# Designing a minibinder against PSF3

A tryptophan on one of the target's helices is the most distinctive residue of this site, which also holds exposed hydrophobic side chains and several glutamates. The target is the GINS replication complex protein PSF3 from Parasitengona.

Target sequence: MDSQSSSSSARLPRDYTSLNSLSALSKRVTVRFIRTVQHLGFIDAASDSEDIAAGTQLELPLWLANKLLEEQLVTIDLPKGFNEQYRDILEADASVVDLHKLGPDFYKFGGELSKSNIPESEEIAKTMVETFHQRIHKIMDYSLNASGDTPFEMAAFQNTLDNVELELFEEGKKCSKELKKWENRTLGKICANDKVVGLKKRKLAELELKEPSNNSHN

Starting binder, 89 residues: DEDDEDDIDFDLLIVLVGEFIKRYPDSPNGPFLALVFSRLLLKYIKENDFDDEEFKERLKELKKLFKERYDDEDDDEFEEALEEFKKDI

Backbone model:
Amino acid sequence: MDSQSSSSSARLPRDYTSLNSLSALSKRVTVRFIRTVQHLGFIDAASDSEDIAAGTQLELPLWLANKLLEEQLVTIDLPKGFNEQYRDILEADASVVDLHKLGPDFYKFGGELSKSNIPESEEIAKTMVETFHQRIHKIMDYSLNASGDTPFEMAAFQNTLDNVELELFEEGKKCSKELKKWENRTLGKICANDKVVGLKKRKLAELELKEPSNNSHN
Amino acid sequence: DEDDEDDIDFDLLIVLVGEFIKRYPDSPNGPFLALVFSRLLLKYIKENDFDDEEFKERLKELKKLFKERYDDEDDDEFEEALEEFKKDI
Repeated sequence: MDSQSSSSSARLPRDYTSLNSLSALSKRVTVRFIRTVQHLGFIDAASDSEDIAAGTQLELPLWLANKLLEEQLVTIDLPKGFNEQYRDILEADASVVDLHKLGPDFYKFGGELSKSNIPESEEIAKTMVETFHQRIHKIMDYSLNASGDTPFEMAAFQNTLDNVELELFEEGKKCSKELKKWENRTLGKICANDKVVGLKKRKLAELELKEPSNNSHN
Repeated sequence: DEDDEDDIDFDLLIVLVGEFIKRYPDSPNGPFLALVFSRLLLKYIKENDFDDEEFKERLKELKKLFKERYDDEDDDEFEEALEEFKKDI
């Protein structure tokens, strides 16, 4: 990502804190203090102590947890969707998981966790991309075949989607006509241009337009 | 269109799509993502009154990501589809 010039980018408010980022940073995570911390007892509403004792577990906003992580004062207990058990479930078959139920902001929250100073950050980032990979095929298929599916199947599918996935799905539905038009322009241009050999129809049967579009429904 | 109250996070989406293309260059879903994400980016740019130069720079970044994984013919059809969409919005 880069900005062309500072005068142009001076009006680009989305390089920093967005409303979406603030929402994810305000979500709470369980932290465990790995050492006693003086003068922070006010953070623990259940305690009158001036200090926070080592071993104390609190639920804190992620932005605060991140500051404590930078000072090496806490560890984070990963939320359900990002713990090792669920990373294994997602690795096995993310396409059948209800991400909306795990949290409609799964990718956004995971993105913020992957920036945190925690040992799992690399694995969380990897899981997010692999989860996206495993699920995008269905998102594409359902969005391109929306007119052919029943409303109940479509609604059931939509209800499993993370917010980012839902945006992709809805936009994919809107551009399915353009994708089919784009495919037809490609076929028309090749066939009209010079049927470079009539070969195009054989190659479609073997390769390009047959492979992704012919089997997108499956 | 219905919005769940939050604007889409394009920084997150760029990272996800970028990493997807890097890790899965042979995926048949690449062209779908290229078109769909580019349309969302165009809508975002238009709704926020970014000028055409900002759009062109972000589109260059997307094309660089996709060009390393998809051939030049797909790039031409991608641009044609985007230009038609740009006229519609």

All structures and binding outcomes here are computed predictions, not measurements. Each step modifies the baseline, the best design so far. Substituted residues belong to the binder, and the residues they contact belong to the target.

## Step 1

V to E at position 15 alters a residue without steady contact. F to H at 32 replaces a ring lying against M140, S143, G172 and L179, and E to A at 77 removes a partner of W182 and R185. The modelled interface deteriorates. H32 reaches only M140 and L144, and A77 loses both partners. Either loss may contribute.

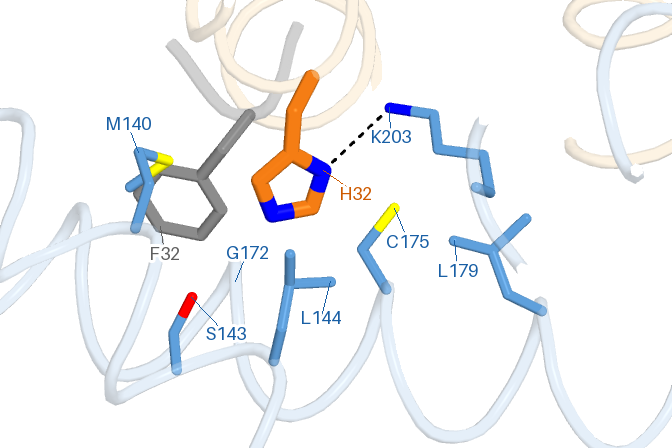
F to H at 32 near target M140 and L179, with the old side chain gray, the new orange and target residues blue. Each close-up shows one of several predicted models, with close polar atoms joined by dashes; some don't hold up in repeat predictions, and the text doesn't count them.

## Step 2

The substitutions are D to T at 7, R to K at 23 and N to F at 29. Only N29 makes substantial contact, with I136 and M140. Together they leave a poorer modelled interface. F29 meets H137, M140 and D141, but the pose shifts and binder F20 and L33 leave F132, possibly offsetting that gain.

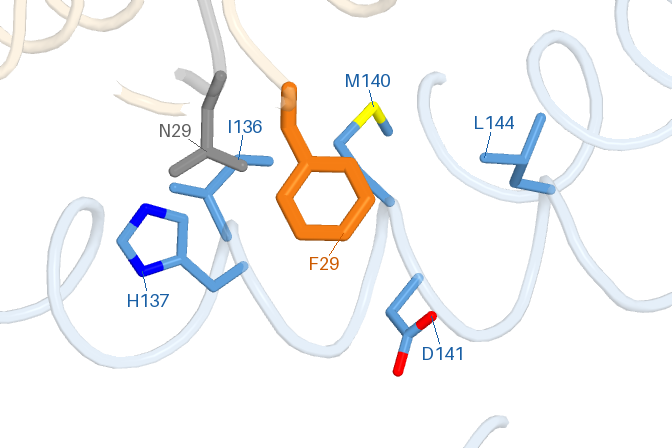
N to F at 29, with target H137, M140 and D141.

## Step 3

L to K at 13 replaces a contact with L168. It comes with R to Y at both 23, which grazes K126 and V129, and 58, which lacks steady contact. The modelled interface deteriorates sharply, with no reliable pose. A charge against hydrophobic L168 is a plausible cause.

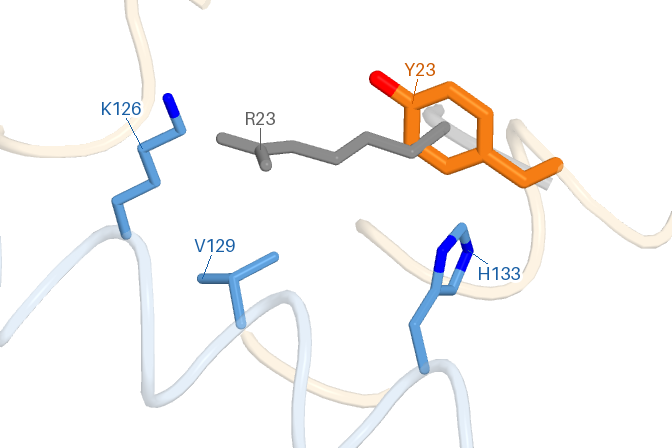
R to Y at 23, with target K126, V129 and H133.

## Step 4

R to I at 39 replaces a residue that touches C175 and forms a salt bridge with E171. R to N at 23 and F to V at 78 alter marginal contacts. The result is a worse modelled interface. I39 still touches both partners but cannot pair with E171's charge, which may explain the decline.

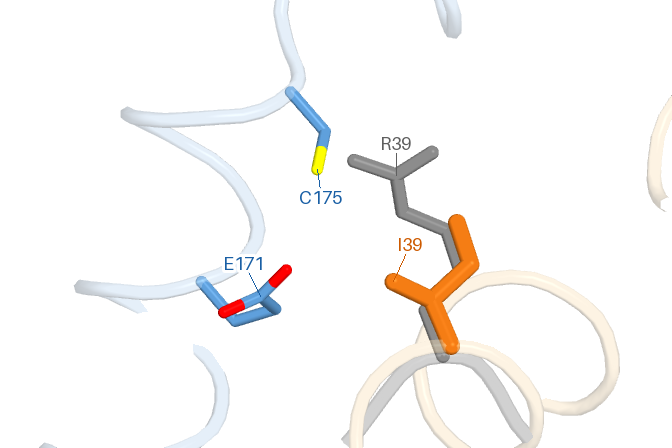
R to I at 39, overlaid on the new pose, with target E171 and C175.

## Step 5

L to K at 40 changes a residue resting on E171, while F to L at 78 and A to Q at 81 change residues brushing W182 and R185, respectively. The modelled interface deteriorates. K40 forms a salt bridge with E167, but binder K43 loses its own to E171, so the added charge may merely trade pairings.

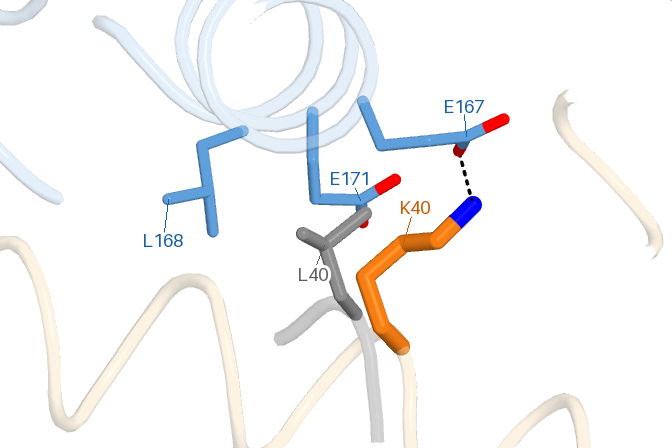
L to K at 40, with target E167, L168 and E171.

## Step 6

V to W at 36 enlarges a residue touching L168 and E171. F to M at 32 removes the ring near M140 and L179, and D to L at 7 alters a faint N20 contact. Here the modelled interface loses ground. W36 reaches I139, M140, L144 and G172, while M32 retains only M140. The tryptophan's bulk may displace helix 2.

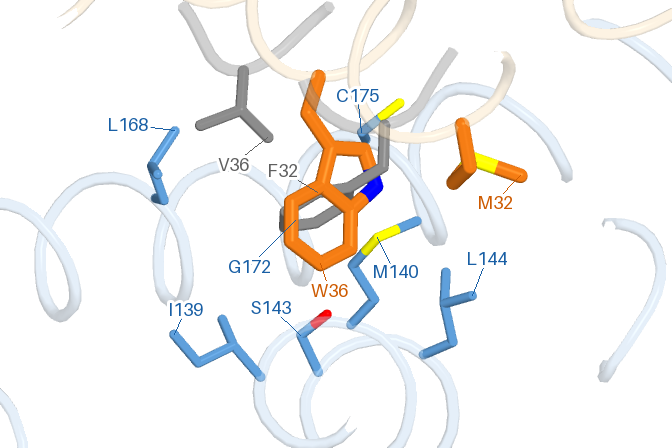
V to W at 36 and F to M at 32, with target M140, L144 and G172.

## Step 7

This step combines E to S at 19, which touches V129, F to H at 32, beside M140 and L179, and D to H at 74, which skims W182. The modelled interface improves, and this becomes the baseline. S19 hydrogen-bonds to H133, H74 lies against W182, and H32 contacts M140, L179, W182 and E183. Better coverage of the tryptophan may help. The same H32 appears in step 1's decline, so credit belongs to the combination.

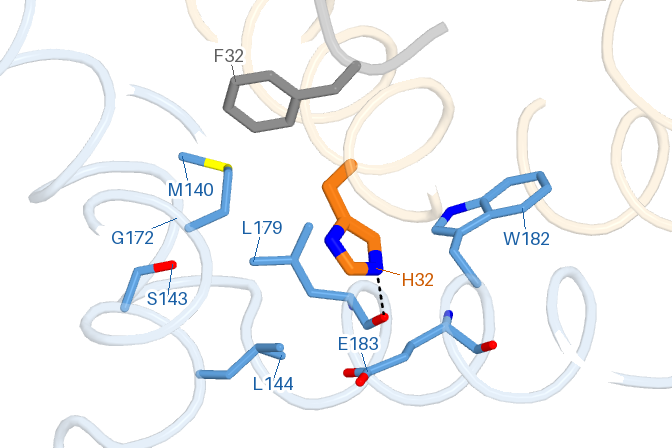
F to H at 32, with target M140, L179, W182 and E183.

## Step 8

D to Q at 11 changes a residue touching P13 and Y16, R to I at 39 changes E171's salt-bridge partner, and D to A at 52 involves no steady contact. The modelled interface worsens. Q11 loses its contacts and I39 keeps only E171. As in step 4, the missing charge is a suspect, though never isolated.

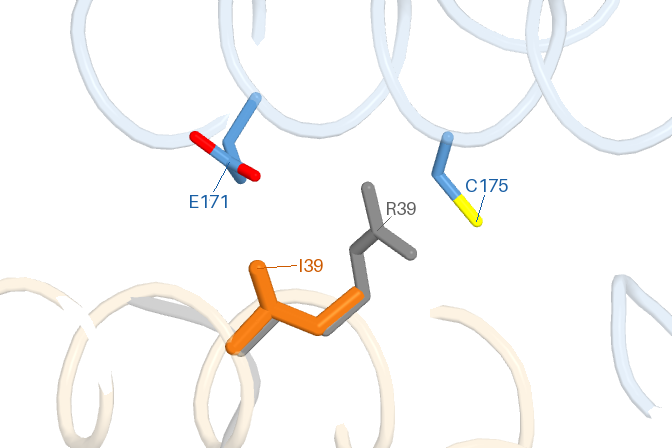
R to I at 39, overlaid on the new pose, with target E171 and C175.

## Step 9

F to R at 20 replaces a ring against H133 and I136. F to M at 10 and E to Q at 83 alter residues without steady contacts. A severe deterioration of the modelled interface follows, and no pose is dependable. Arginine probably suits this largely hydrophobic patch poorly.

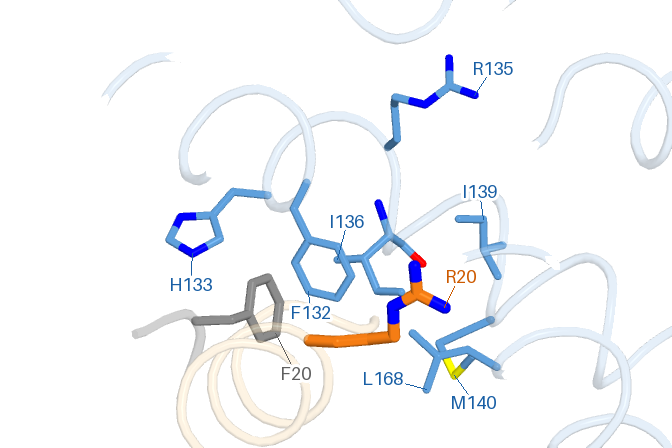
F to R at 20, overlaid on the earlier pose, with target F132, H133 and I136.

## Step 10

L to M at 13 changes the contact with V164 and L168, and N to Y at 29 the contact with H137 and M140. E to A at 77 removes a glutamate that now lacks a steady partner. The modelled interface improves, and all three substitutions enter the baseline.

M13 keeps its partners, and A77 fits against W182 and R185. Y29 lies along H137, M140 and D141, hydrogen-bonding to the last. Its hydroxyl may supply what step 2's phenylalanine lacks, although the accompanying substitutions differ.

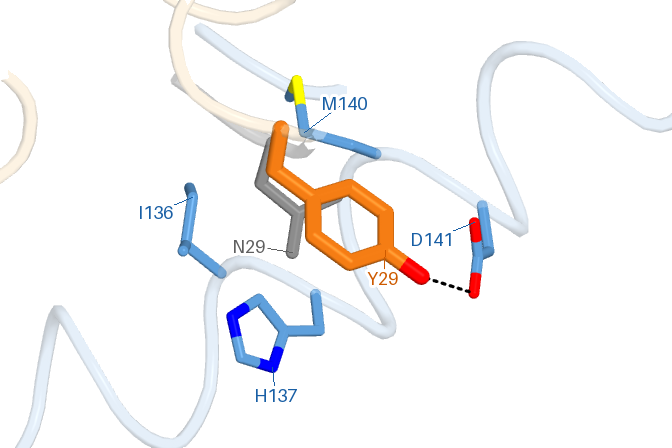
N to Y at 29, with target H137, M140 and D141.

## Step 11

S to Y at 19 replaces a hydrogen-bond partner of H133, and F to N at 20 a ring touching H133, I136 and H137. D to I at 26 alters a slight A192 contact. The modelled interface deteriorates greatly. Y19 meets V129, and N20 of the binder hydrogen-bonds to H133 but misses I136. A polar bond seems a poor replacement for the ring's packing.

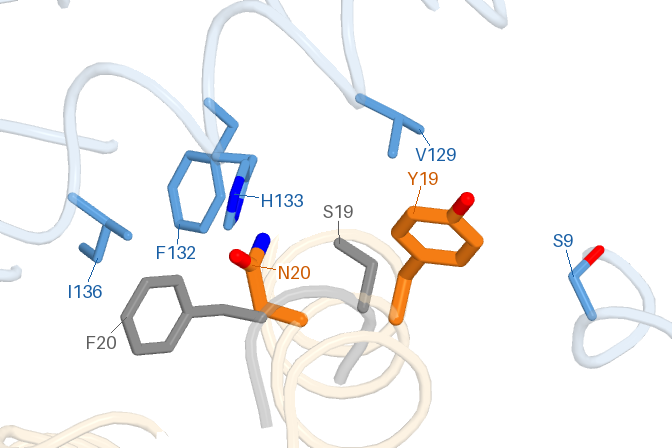
F to N at 20 and S to Y at 19, overlaid on the new pose, with target V129, H133 and I136.

## Step 12

N to L at 48 and E to M at 61 affect residues without steady contacts, and F to V at 78 one that grazes W182. The modelled interface is much worse. None of the new residues holds a contact, and binder H32 leaves L179 as the pose shifts. Direct contacts do not explain so large a decline.

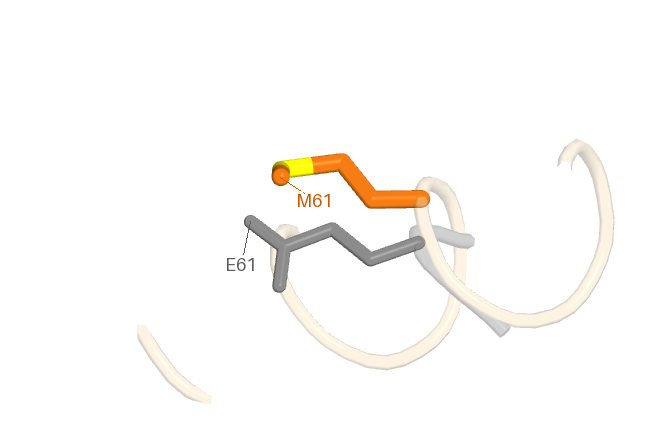
E to M at 61, overlaid on the new pose, with no target residue close enough to draw.

## Step 13

V to E at 36 changes a residue nestled among L168, E171, G172 and C175. Y to N at 70 and F to V at 78 alter light contacts with N193 and W182, respectively. The modelled interface deteriorates steeply, leaving no credible pose. Burying an acid beside E171 is probably costly, though V78 also features in earlier declines.

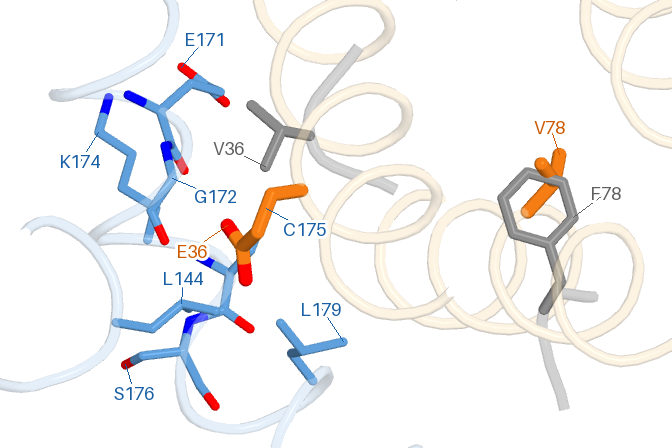
V to E at 36 and F to V at 78, overlaid on the earlier pose, with target E171, G172 and C175.

## Step 14

The substitutions are F to H at 10, which brushes Y16, D to E at 11, now without steady contact, and F to L at 55, which touches target L12 and Y16. The modelled interface is essentially unchanged, and the baseline stays. H10 grazes E167 and L55 loses its contacts, suggesting that this edge contributes little.

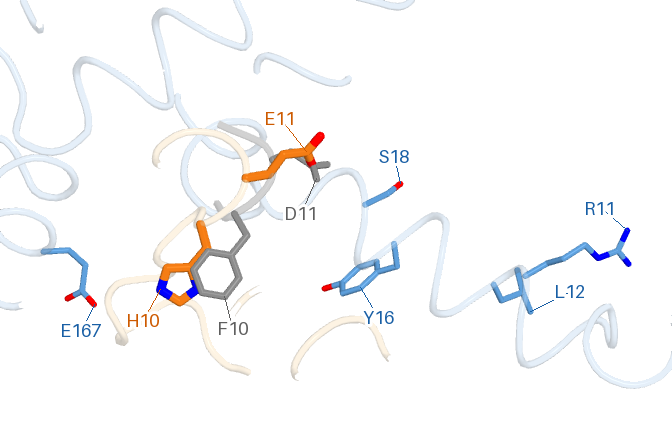
D to E at 11 and F to H at 10, with target L12, Y16 and E167.

## Step 15

D to S at 9 removes an acid near E112, A to L at 77 enlarges the residue against W182 and R185, and A to E at 81 alters one without steady contact. On balance, the modelled interface deteriorates. L77 keeps only W182, and binder H74 and F85 lose contacts. Larger side chains may push helix 4 out of place.

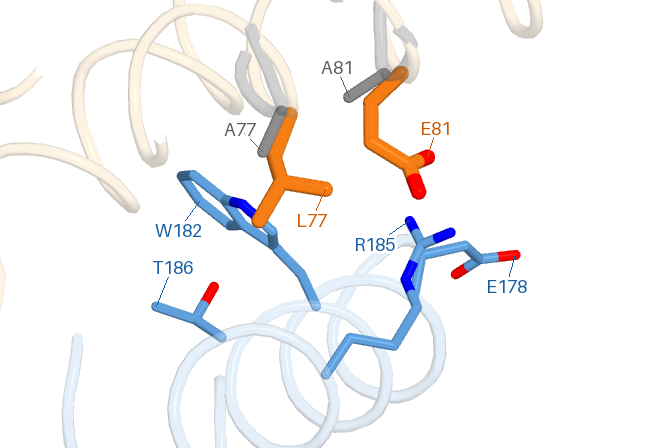
A to L at 77 and A to E at 81, overlaid on the new pose, with target E178, W182 and R185.

## Step 16

D to E at 6 changes K108's salt-bridge partner, F to A at 20 removes the ring against H133, I136 and H137, and H to R at 74 replaces contacts with W182, T186 and I190. The modelled interface declines. E6 and R74 hold no steady contacts, while A20 touches F132 and keeps the backbone hydrogen bond to H133. Any of the lost contacts could matter.

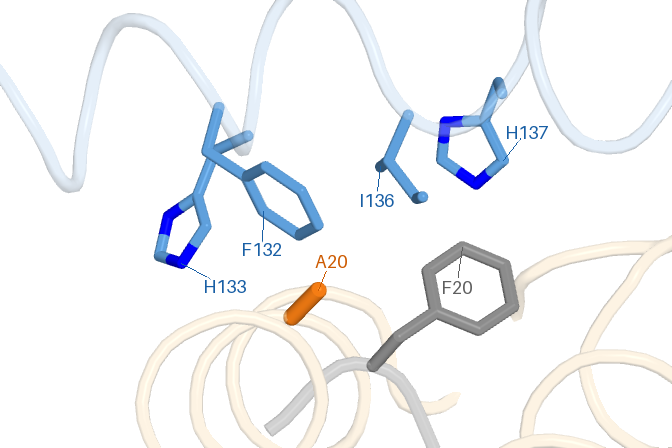
F to A at 20, with target F132, H133, I136 and H137.

## What this target favors

The best design comes from step 10 and carries M13, S19, Y29, H32, H74 and A77. Its modelled interface is confidently predicted and far better than the starting one.

Final sequence: DEDDEDDIDFDLMIVLVGSFIKRYPDSPYGPHLALVFSRLLLKYIKENDFDDEEFKERLKELKKLFKERYDDEHDDAFEEALEEFKKDI

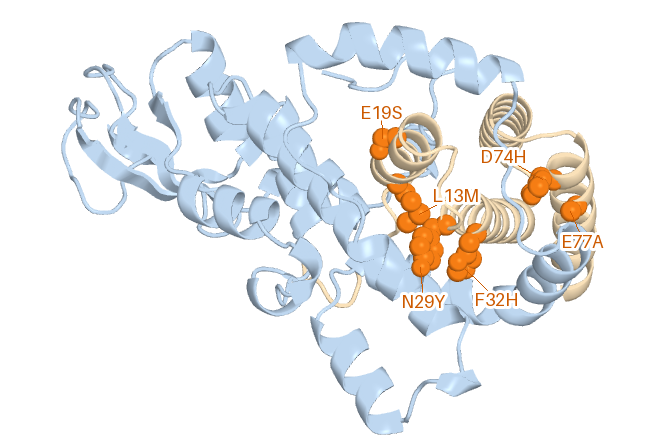
The final complex, with the target pale blue, the binder pale orange and substituted side chains as orange spheres.

Because substitutions come in groups, individual preferences remain inferences. The predictions favor a hydrophobic center: binder M13 against V164 and L168, F20 against H133 and I136, L33 against F132 and M140, and compact V36 beside G172. Around it, they favor hydrogen bonds from binder S19 to H133 and Y29 to D141, with positive R39 and K43 facing E171. Target W182 appears well served by histidine at 74 and a small residue at 77, with binder H32 on nearby L179.

The predictions argue against charge at binder positions 13, 20, 36 and 40, bulk at 36 or 77, and giving up R39 or the ring at 20. Even F78, which scarcely meets the target, looks worth keeping, since every variant replacing it has a poorer modelled interface.